The starting design was a 93-residue minibinder set against a DNA-binding protein from Pseudomonadaceae, possibly a single domain of it.

Target: MSLAAELEAALMKEGGPLISGDLLIRSLGYPSRHAFRKAVEQKTLPVEIFEIPRRRGKYALARDIARWLASLREQPNEEEGEGMT

Starting design: ESERERTRRLIEALKESARRDHDEFRREVARERRRGDDEDEDEAAARRAYLEAYEEFERASSGGNTRLSRLAYISMYLDFRDSFEDFRRAIRQ

Folding the sequences together gives this model.
């Protein structure tokens, strides 16, 4: 089972296939709802975020979050401290 | 990836989650049957509502081409999940 599949399974167990609310914000690594709203405005979100008619809040697919998280952790395992300043 | 492919992948993920919840529903019903518990009217109503929501979602999601928008499938899945939570709440009373 790939890392992405393991992460997806964990997210689905906690919040189902559609992640929203505080879990969404924390899963994407934002420290607060305010930071999340700023990311929405700045279009810096790492996954597709959508709204559902007649329901409050913003949603993302657990699969998308899991794939994104896996991509961060599956960077080359050589620690890469290459300066890019 | 086309919109149709994204919708198909979405439907697959929703179906997997719904099947998991349906398996849990079946296990819960089997546990009640083993205990010999009588089902009251509220539990019966919640069970019927759940089964109707599951069957509606299963029917909509088994079509080959996407008949509905992504948001319609998502909304239908969430209605199903709400009914499952209602069922779980009813059997705790």
């Amino acid at each position: 089972m790939s890392l992405a599949a393991e992460l997806e399974a964990a997210l689905m167990k906690e919040g189902g296939p559609l992640i929203s609310g505080d879990l969404l914000i924390r899963s994407l690594g934002y420290p607060s709802r305010h930071a999340f709203r700023k990311a929405v405005e700045q279009k810096t979100l790492p996954v597709e975020i959508f709204e559902i008619p007649r329901r409050r809040g913003k949603y993302a697919l657990a699969r998308d979050i899991a794939r994104w998280l896996a991509s961060l952790r599956e960077q080359p395992n050589e620690e890469e401290g290459e300066g890019m300043t | 990836e086309s919109e149709r492919e994204r919708t198909r992948r979405l439907i697959e993920a929703l179906k997997e989650s719904a099947r998991r919840d349906h398996d849990e529903f079946r296990r819960e019903v089997a546990r009640e049957r083993r205990r010999g518990d009588d089902e009251d009217e509220d539990e019966a109503a919640a069970r019927r509502a759940y089964l109707e929501a599951y069957e509606e979602f299963e029917r909509a999601s088994s079509g080959g081409n996407t008949r509905l928008s992504r948001l319609a499938y998502i909304s239908m899945y969430l209605d199903f999940r709400d009914s499952f939570e209602d069922f779980r709440r009813a059997i705790r009373q």

The binder met the target with its first and third helices. From helix 1, Leu10 rested on target Leu61, Leu14 on Pro17 and Leu18, and Ser17 on Pro17, while Arg9 lay near target Arg63 and Arg67, which share its charge. From helix 3, Ile74, Tyr77 and Leu78 gathered around target Leu18, with Ile74 also reaching Phe50 and Ile52. Binder Arg70 formed a salt bridge with target Glu48, Asp79 and Asp82 paired with target Arg55, and Arg81 hydrogen-bonded to the backbone of target Gly15.

All structures and binding effects described here were computed, and none was measured. Each mutant was built on, and compared with, the best design so far, called the incumbent.

## Mutant 1: S75P

S75P was predicted to weaken binding. Binder Ser75, in helix 3, had only grazed target Arg55, yet with proline there the complex could not be modelled reliably. Proline lacks the backbone NH that a helix needs, so it may have distorted the helix carrying much of the interface.

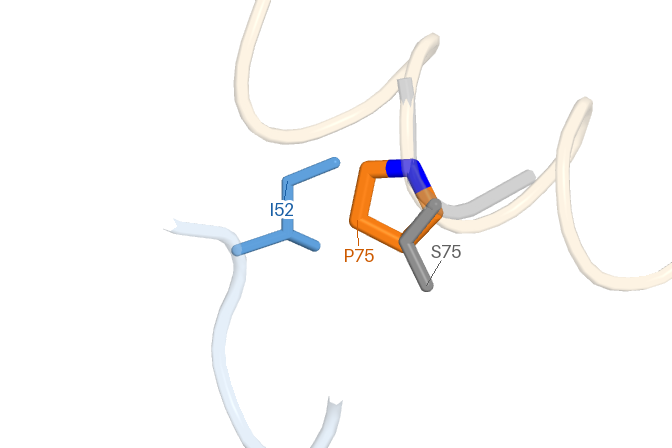
S75P near target Ile52, with the old side chain in gray, the new one in orange and target residues in blue. Dashes in these pictures mark polar contacts in a single prediction; a bond that most other predictions lack is treated as absent in the text.

## Mutant 2: A13R+L78F+D82E

For A13R+L78F+D82E, the predicted effect was negative. Binder Ala13 had brushed target Met12 and Pro17, Leu78 had leaned on Leu18 and Arg55, and Asp82 had paired with Arg55. The mutant had no dependable placement. All three side chains grew, so crowding was plausible, but no single mutation could be blamed.

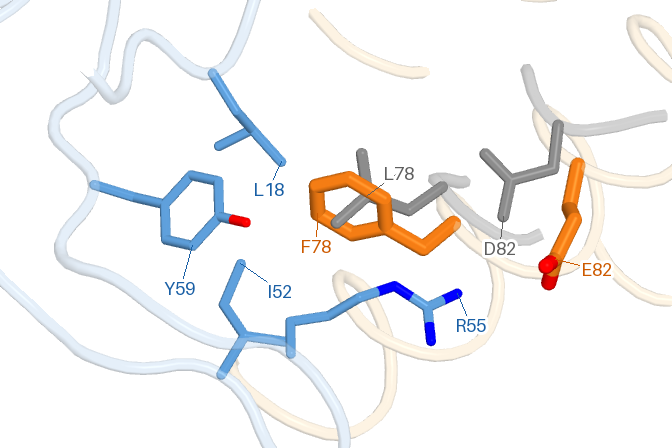
L78F and D82E beside target Leu18, Ile52, Arg55 and Tyr59.

## Mutant 3: A13I

A13I was predicted to strengthen binding, and it became the incumbent. Where alanine had hardly reached the target, isoleucine packed against target Arg63. Binder Leu71 also gained contact with target Phe50, although Leu14 lost Leu18. An arginine has a nonpolar stem, and covering it with a larger hydrocarbon side chain probably helped.

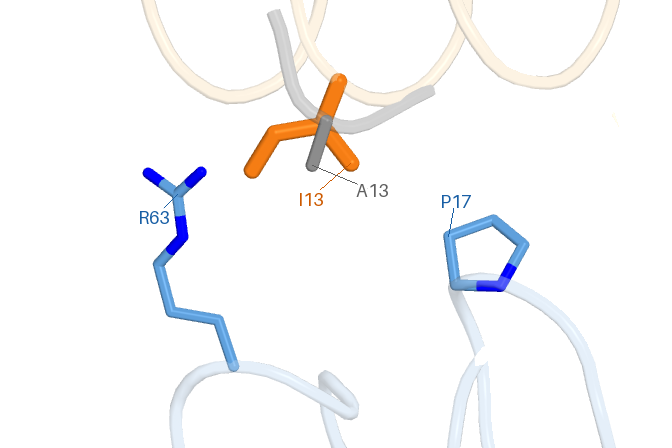
A13I with target Pro17 and Arg63.

## Mutant 4: L14F+L78S

L14F+L78S had a strongly negative predicted effect. In the incumbent, binder Leu14 touched target Pro17, while Leu78 lay against Leu18, Arg55 and Tyr59 and made a backbone hydrogen bond to Arg55. No trustworthy arrangement emerged for the mutant. Serine would remove nonpolar surface and phenylalanine would add bulk, and either could have disrupted the fit.

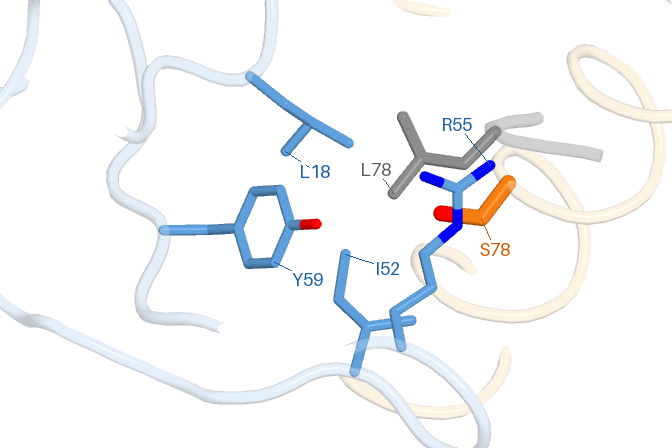
L78S with target Leu18, Ile52, Arg55 and Tyr59.

## Mutant 5: D79W

D79W was predicted to weaken binding greatly. Binder Asp79 had formed a salt bridge with target Arg55, and the tryptophan version could not be positioned with confidence. Losing the negative charge was a likely cause, perhaps compounded by the large ring.

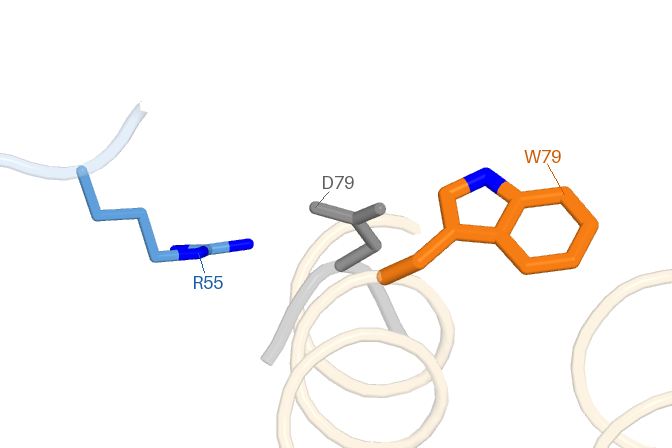
D79W next to target Arg55.

## Mutant 6: D79Q

With D79Q the predicted effect was negative. Glutamine is polar but uncharged, and it made only glancing contact with target Arg55 in place of the salt bridge. Taken with the tryptophan result, this suggested that the charge of Asp79 mattered, so it stayed.

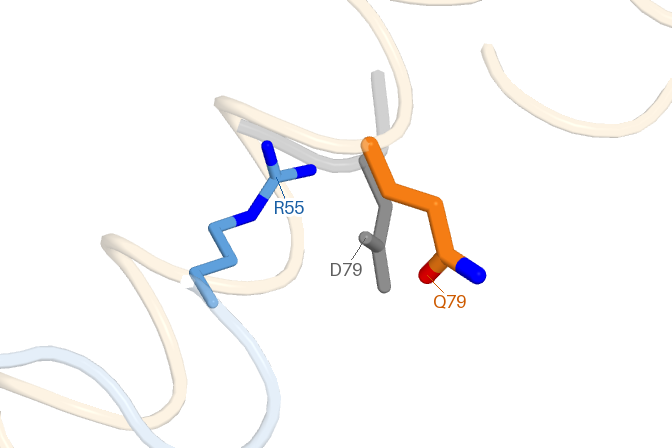
D79Q next to target Arg55.

## Mutant 7: L78Y

L78Y was predicted to weaken binding sharply. Leucine had nestled among target Leu18, Arg55 and Tyr59, whereas tyrosine left the binding geometry uncertain. Because this mutation came alone, it showed that position 78 was sensitive, presumably because a rigid ring with a hydroxyl did not fit the space leucine filled.

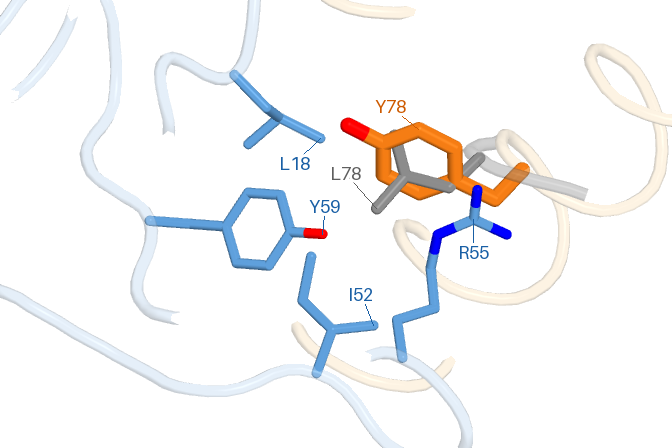
L78Y among target Leu18, Ile52, Arg55 and Tyr59.

## Mutant 8: S17M

The predicted effect of S17M was negative. Binder Ser17, in helix 1, had sat directly against target Pro17, and methionine gave no reliable model of the complex. The two proteins may approach too closely here to admit a long side chain.

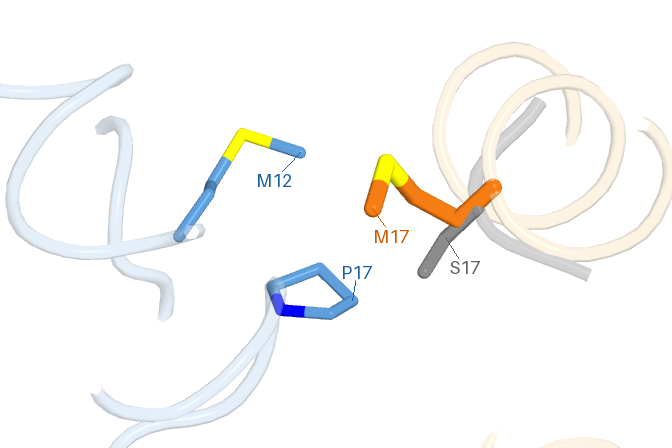
S17M near target Met12 and Pro17.

## Mutant 9: E12Q+S75D

E12Q+S75D was predicted to weaken binding. Binder position 12 had no lasting target contact before or after. Ser75 had skimmed target Ile52, Arg54 and Arg55, and aspartate formed salt bridges with both arginines. Those apparently favorable contacts did not explain the loss. Aspartate's poor fit to helices might have contributed, but the two mutations were not separated.

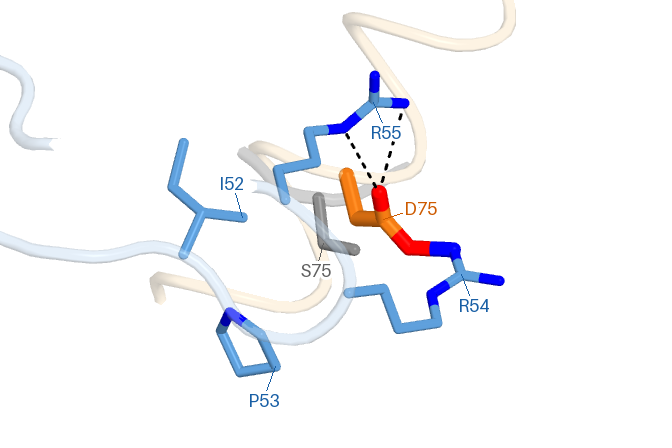
S75D beside target Ile52, Pro53, Arg54 and Arg55.

## Mutant 10: R9E+S17A

R9E+S17A had a positive predicted effect, and both mutations were carried forward. Binder Arg9 had faced the like charges of target Arg63 and Arg67, and glutamate now formed salt bridges with them. Ala17 kept the contact with target Pro17 while staying small and suiting a helix. Turning repulsion into attraction was the most evident explanation, though neither mutation was tried alone.

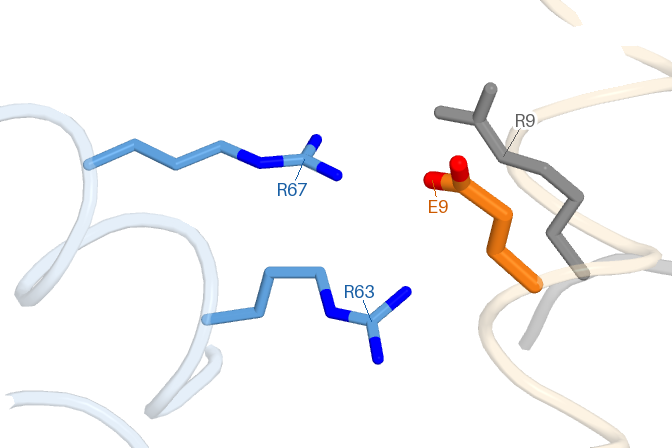
R9E facing target Arg63 and Arg67.

## Mutant 11: I74M

I74M was predicted to strengthen binding and became the new incumbent. Methionine touched the same target residues as isoleucine, namely Leu18, Phe50 and Ile52, while binder Tyr77 lost its contact with Leu18. The contacts alone did not account for the gain. A flexible, unbranched side chain may simply have conformed better to this nonpolar patch.

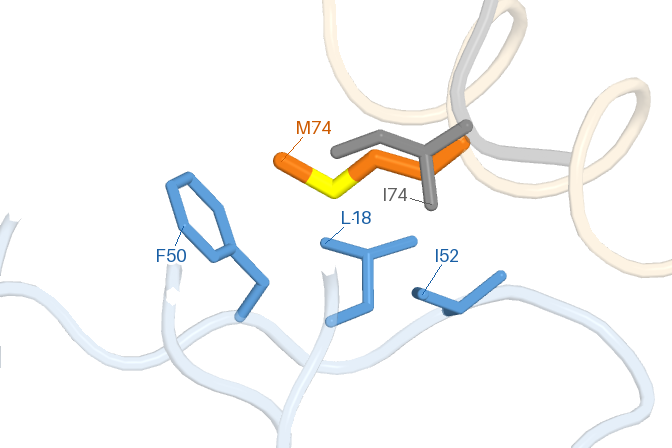
I74M against target Leu18, Phe50 and Ile52.

## Mutant 12: R47L

For R47L the predicted effect was essentially neutral, and the mutation was not kept. Binder position 47 lay in helix 2, where neither arginine nor leucine held a contact with the target, so little change was unsurprising.

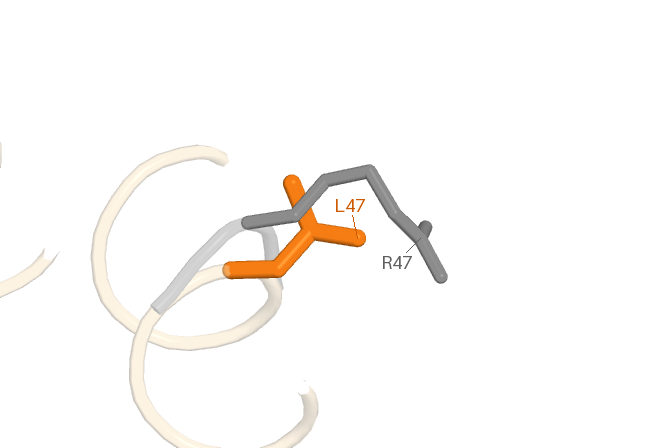
R47L, with no target residue near enough to be drawn.

## Mutant 13: R20Q+L71F+D82R

R20Q+L71F+D82R was predicted to weaken binding substantially. Binder Gln20 just reached target Met12, and Phe71 added Pro53 to the existing Phe50 contact. Arg82, however, lost the salt bridge that aspartate had made with target Arg55. Nearby, binder Ser75 gained a backbone hydrogen bond to Arg55, while Leu78 lost its own, along with its contact with Ile52. The charge reversal was the leading suspect, although it was not isolated.

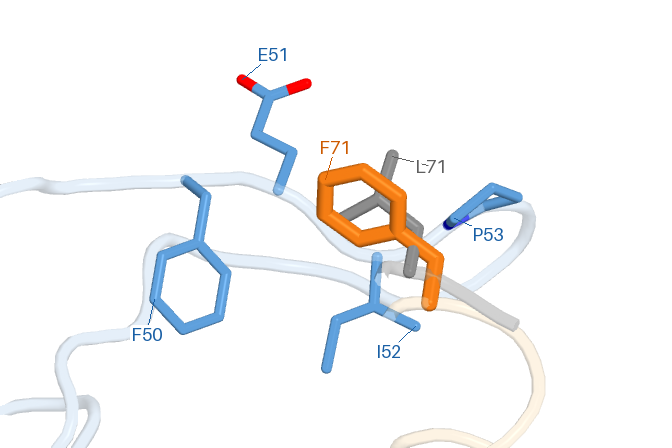
L71F with target Phe50, Glu51, Ile52 and Pro53.

## Mutant 14: L71K

L71K had a negative predicted effect. Leucine had rested on target Phe50, whereas lysine hydrogen-bonded to the backbone of Glu51 and lay against Pro53. An exposed hydrogen bond competes with water, and this one apparently did not repay the loss of nonpolar contact with the aromatic ring.

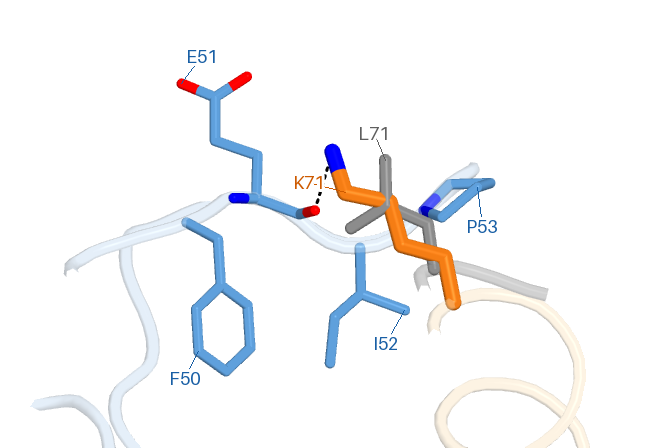
L71K with target Phe50, Glu51, Ile52 and Pro53.

## Mutant 15: L78E

For L78E, the predicted effect was strongly negative. Glutamate kept contact with target Leu18 and Arg55, including the backbone hydrogen bond, but lost Ile52 and Tyr59. Binder Leu71 also came away from target Phe50. Despite the neighboring arginine, no salt bridge appeared, so the mutation probably put an uncompensated charge into a largely nonpolar pocket.

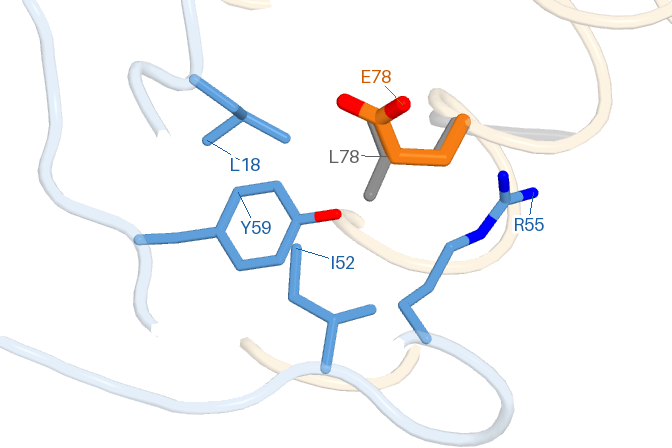
L78E among target Leu18, Ile52, Arg55 and Tyr59.

## Mutant 16: E9D+L14I+L78V

E9D+L14I+L78V was predicted to weaken binding considerably. Binder Glu9 had paired with target Arg63 and Arg67, Leu14 had covered Pro17 and Leu18, and Leu78 had filled its pocket. The mutant could not be placed reliably. Each swap looked conservative, but aspartate and valine shorten the reach, and isoleucine and valine branch close to the backbone. Their separate costs remained unknown.

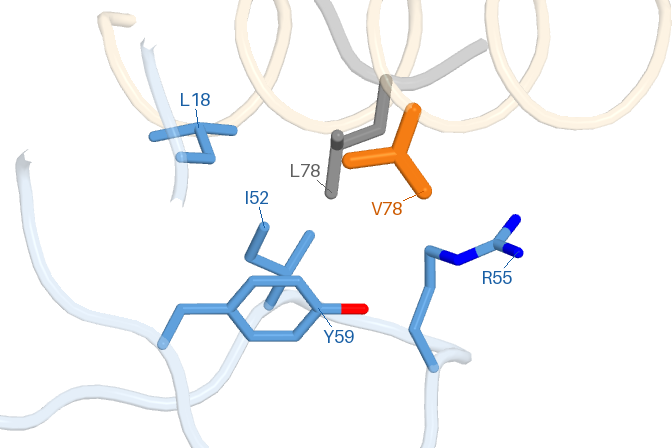
L78V among target Leu18, Ile52, Arg55 and Tyr59.

## Mutant 17: L71F+L78E

L71F+L78E had a large negative predicted effect. Binder Phe71 touched target Pro53 as well as Phe50, but Glu78 lacked leucine's contacts with Ile52 and Tyr59, and binder Leu10 lost target Leu61. L78E alone had already produced a large predicted loss, and the extra aromatic contact did not rescue it.

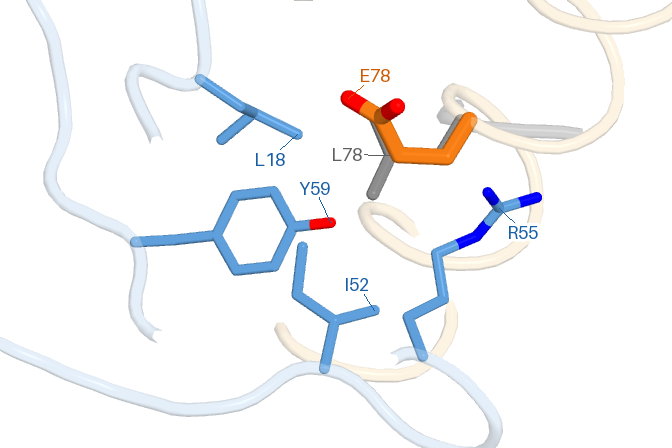
L78E in the double mutant, with target Leu18, Ile52, Arg55 and Tyr59.

## Mutant 18: R6K+E43A+F80Y

R6K+E43A+F80Y was predicted to strengthen binding, and all three mutations entered the incumbent. They sat in binder helices 1, 2 and 3 respectively, and none of these positions had a persistent target contact before or after. The interface contacts therefore offered no explanation. An indirect effect on the binder's fold was possible, but no individual mutation could be credited.

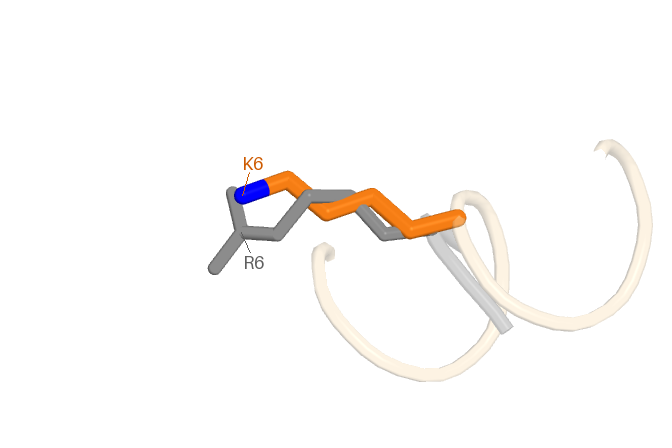
R6K, with no target residue close enough to show.

## Mutant 19: M74S+L78M

M74S+L78M was predicted to weaken binding markedly. Binder Ser74 retained only target Ile52, giving up Leu18 and Phe50. Met78 kept Leu18, Arg55 and the backbone hydrogen bond but lost Ile52 and Tyr59, and binder Arg70 no longer lay against target Phe50. Both mutations thinned the nonpolar center of the interface, so either or both could have been responsible.

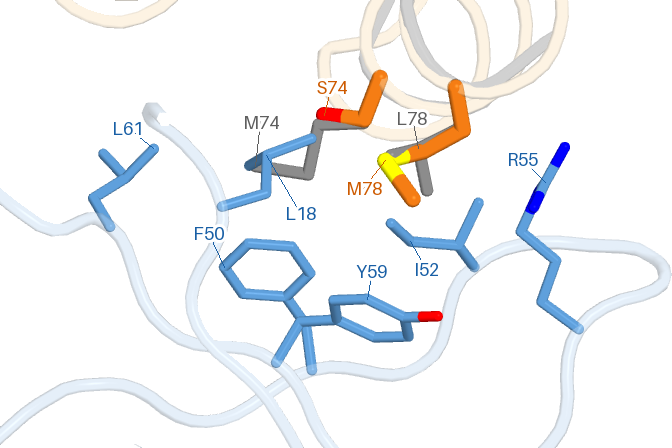
M74S and L78M with target Leu18, Phe50, Ile52, Arg55, Tyr59 and Leu61.

## The final design

The best design overall was mutant 18, which carried R6K+R9E+A13I+S17A+E43A+I74M+F80Y relative to the start. It was predicted to bind far more strongly than the starting design, and its interface was modelled with confidence.

Final design: ESEREKTRELIEILKEAARRDHDEFRREVARERRRGDDEDEDAAAARRAYLEAYEEFERASSGGNTRLSRLAYMSMYLDYRDSFEDFRRAIRQ

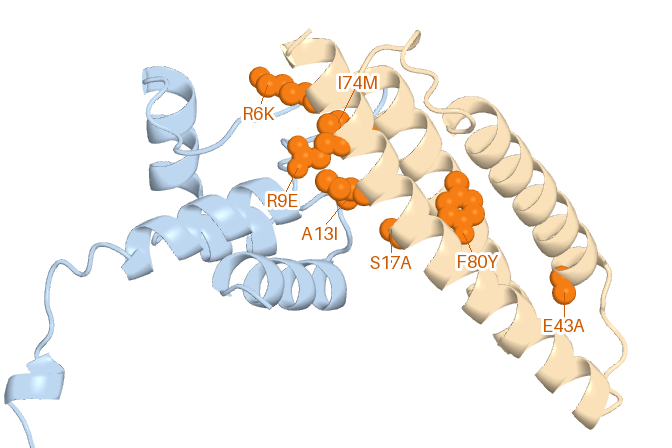
The whole final complex, with the target in pale blue, the binder in pale orange and side chains that differ from the start as orange spheres.

## What this target wants from a binder

The predictions favored a closely fitted nonpolar center. Binder Leu78 sat among target Leu18, Ile52, Arg55 and Tyr59, and every mutant that replaced it fared worse, with tyrosine and glutamate each costly on its own. Methionine was preferred to isoleucine at position 74, and leucine to lysine at 71, both against target Phe50. On helix 1, Ile13 on target Arg63 improved on alanine, and position 17, facing target Pro17, appeared to need a small side chain. Binder Leu10, Leu14 and Tyr77 completed the packing, though none was tested alone.

Around that center, the predictions favored acidic side chains facing target arginines: Glu9 toward Arg63 and Arg67, Asp79 toward Arg54 and Arg55, and Asp82 toward Arg55. Binder Arg70 supplied the opposite pairing with target Glu48. Placement mattered, since the mutant with Asp75 gained salt bridges and still fared worse. On these predictions, the things to avoid were proline within helix 3, extra length at 17, rings or charge at 78, and removing the acids that paired with target Arg55.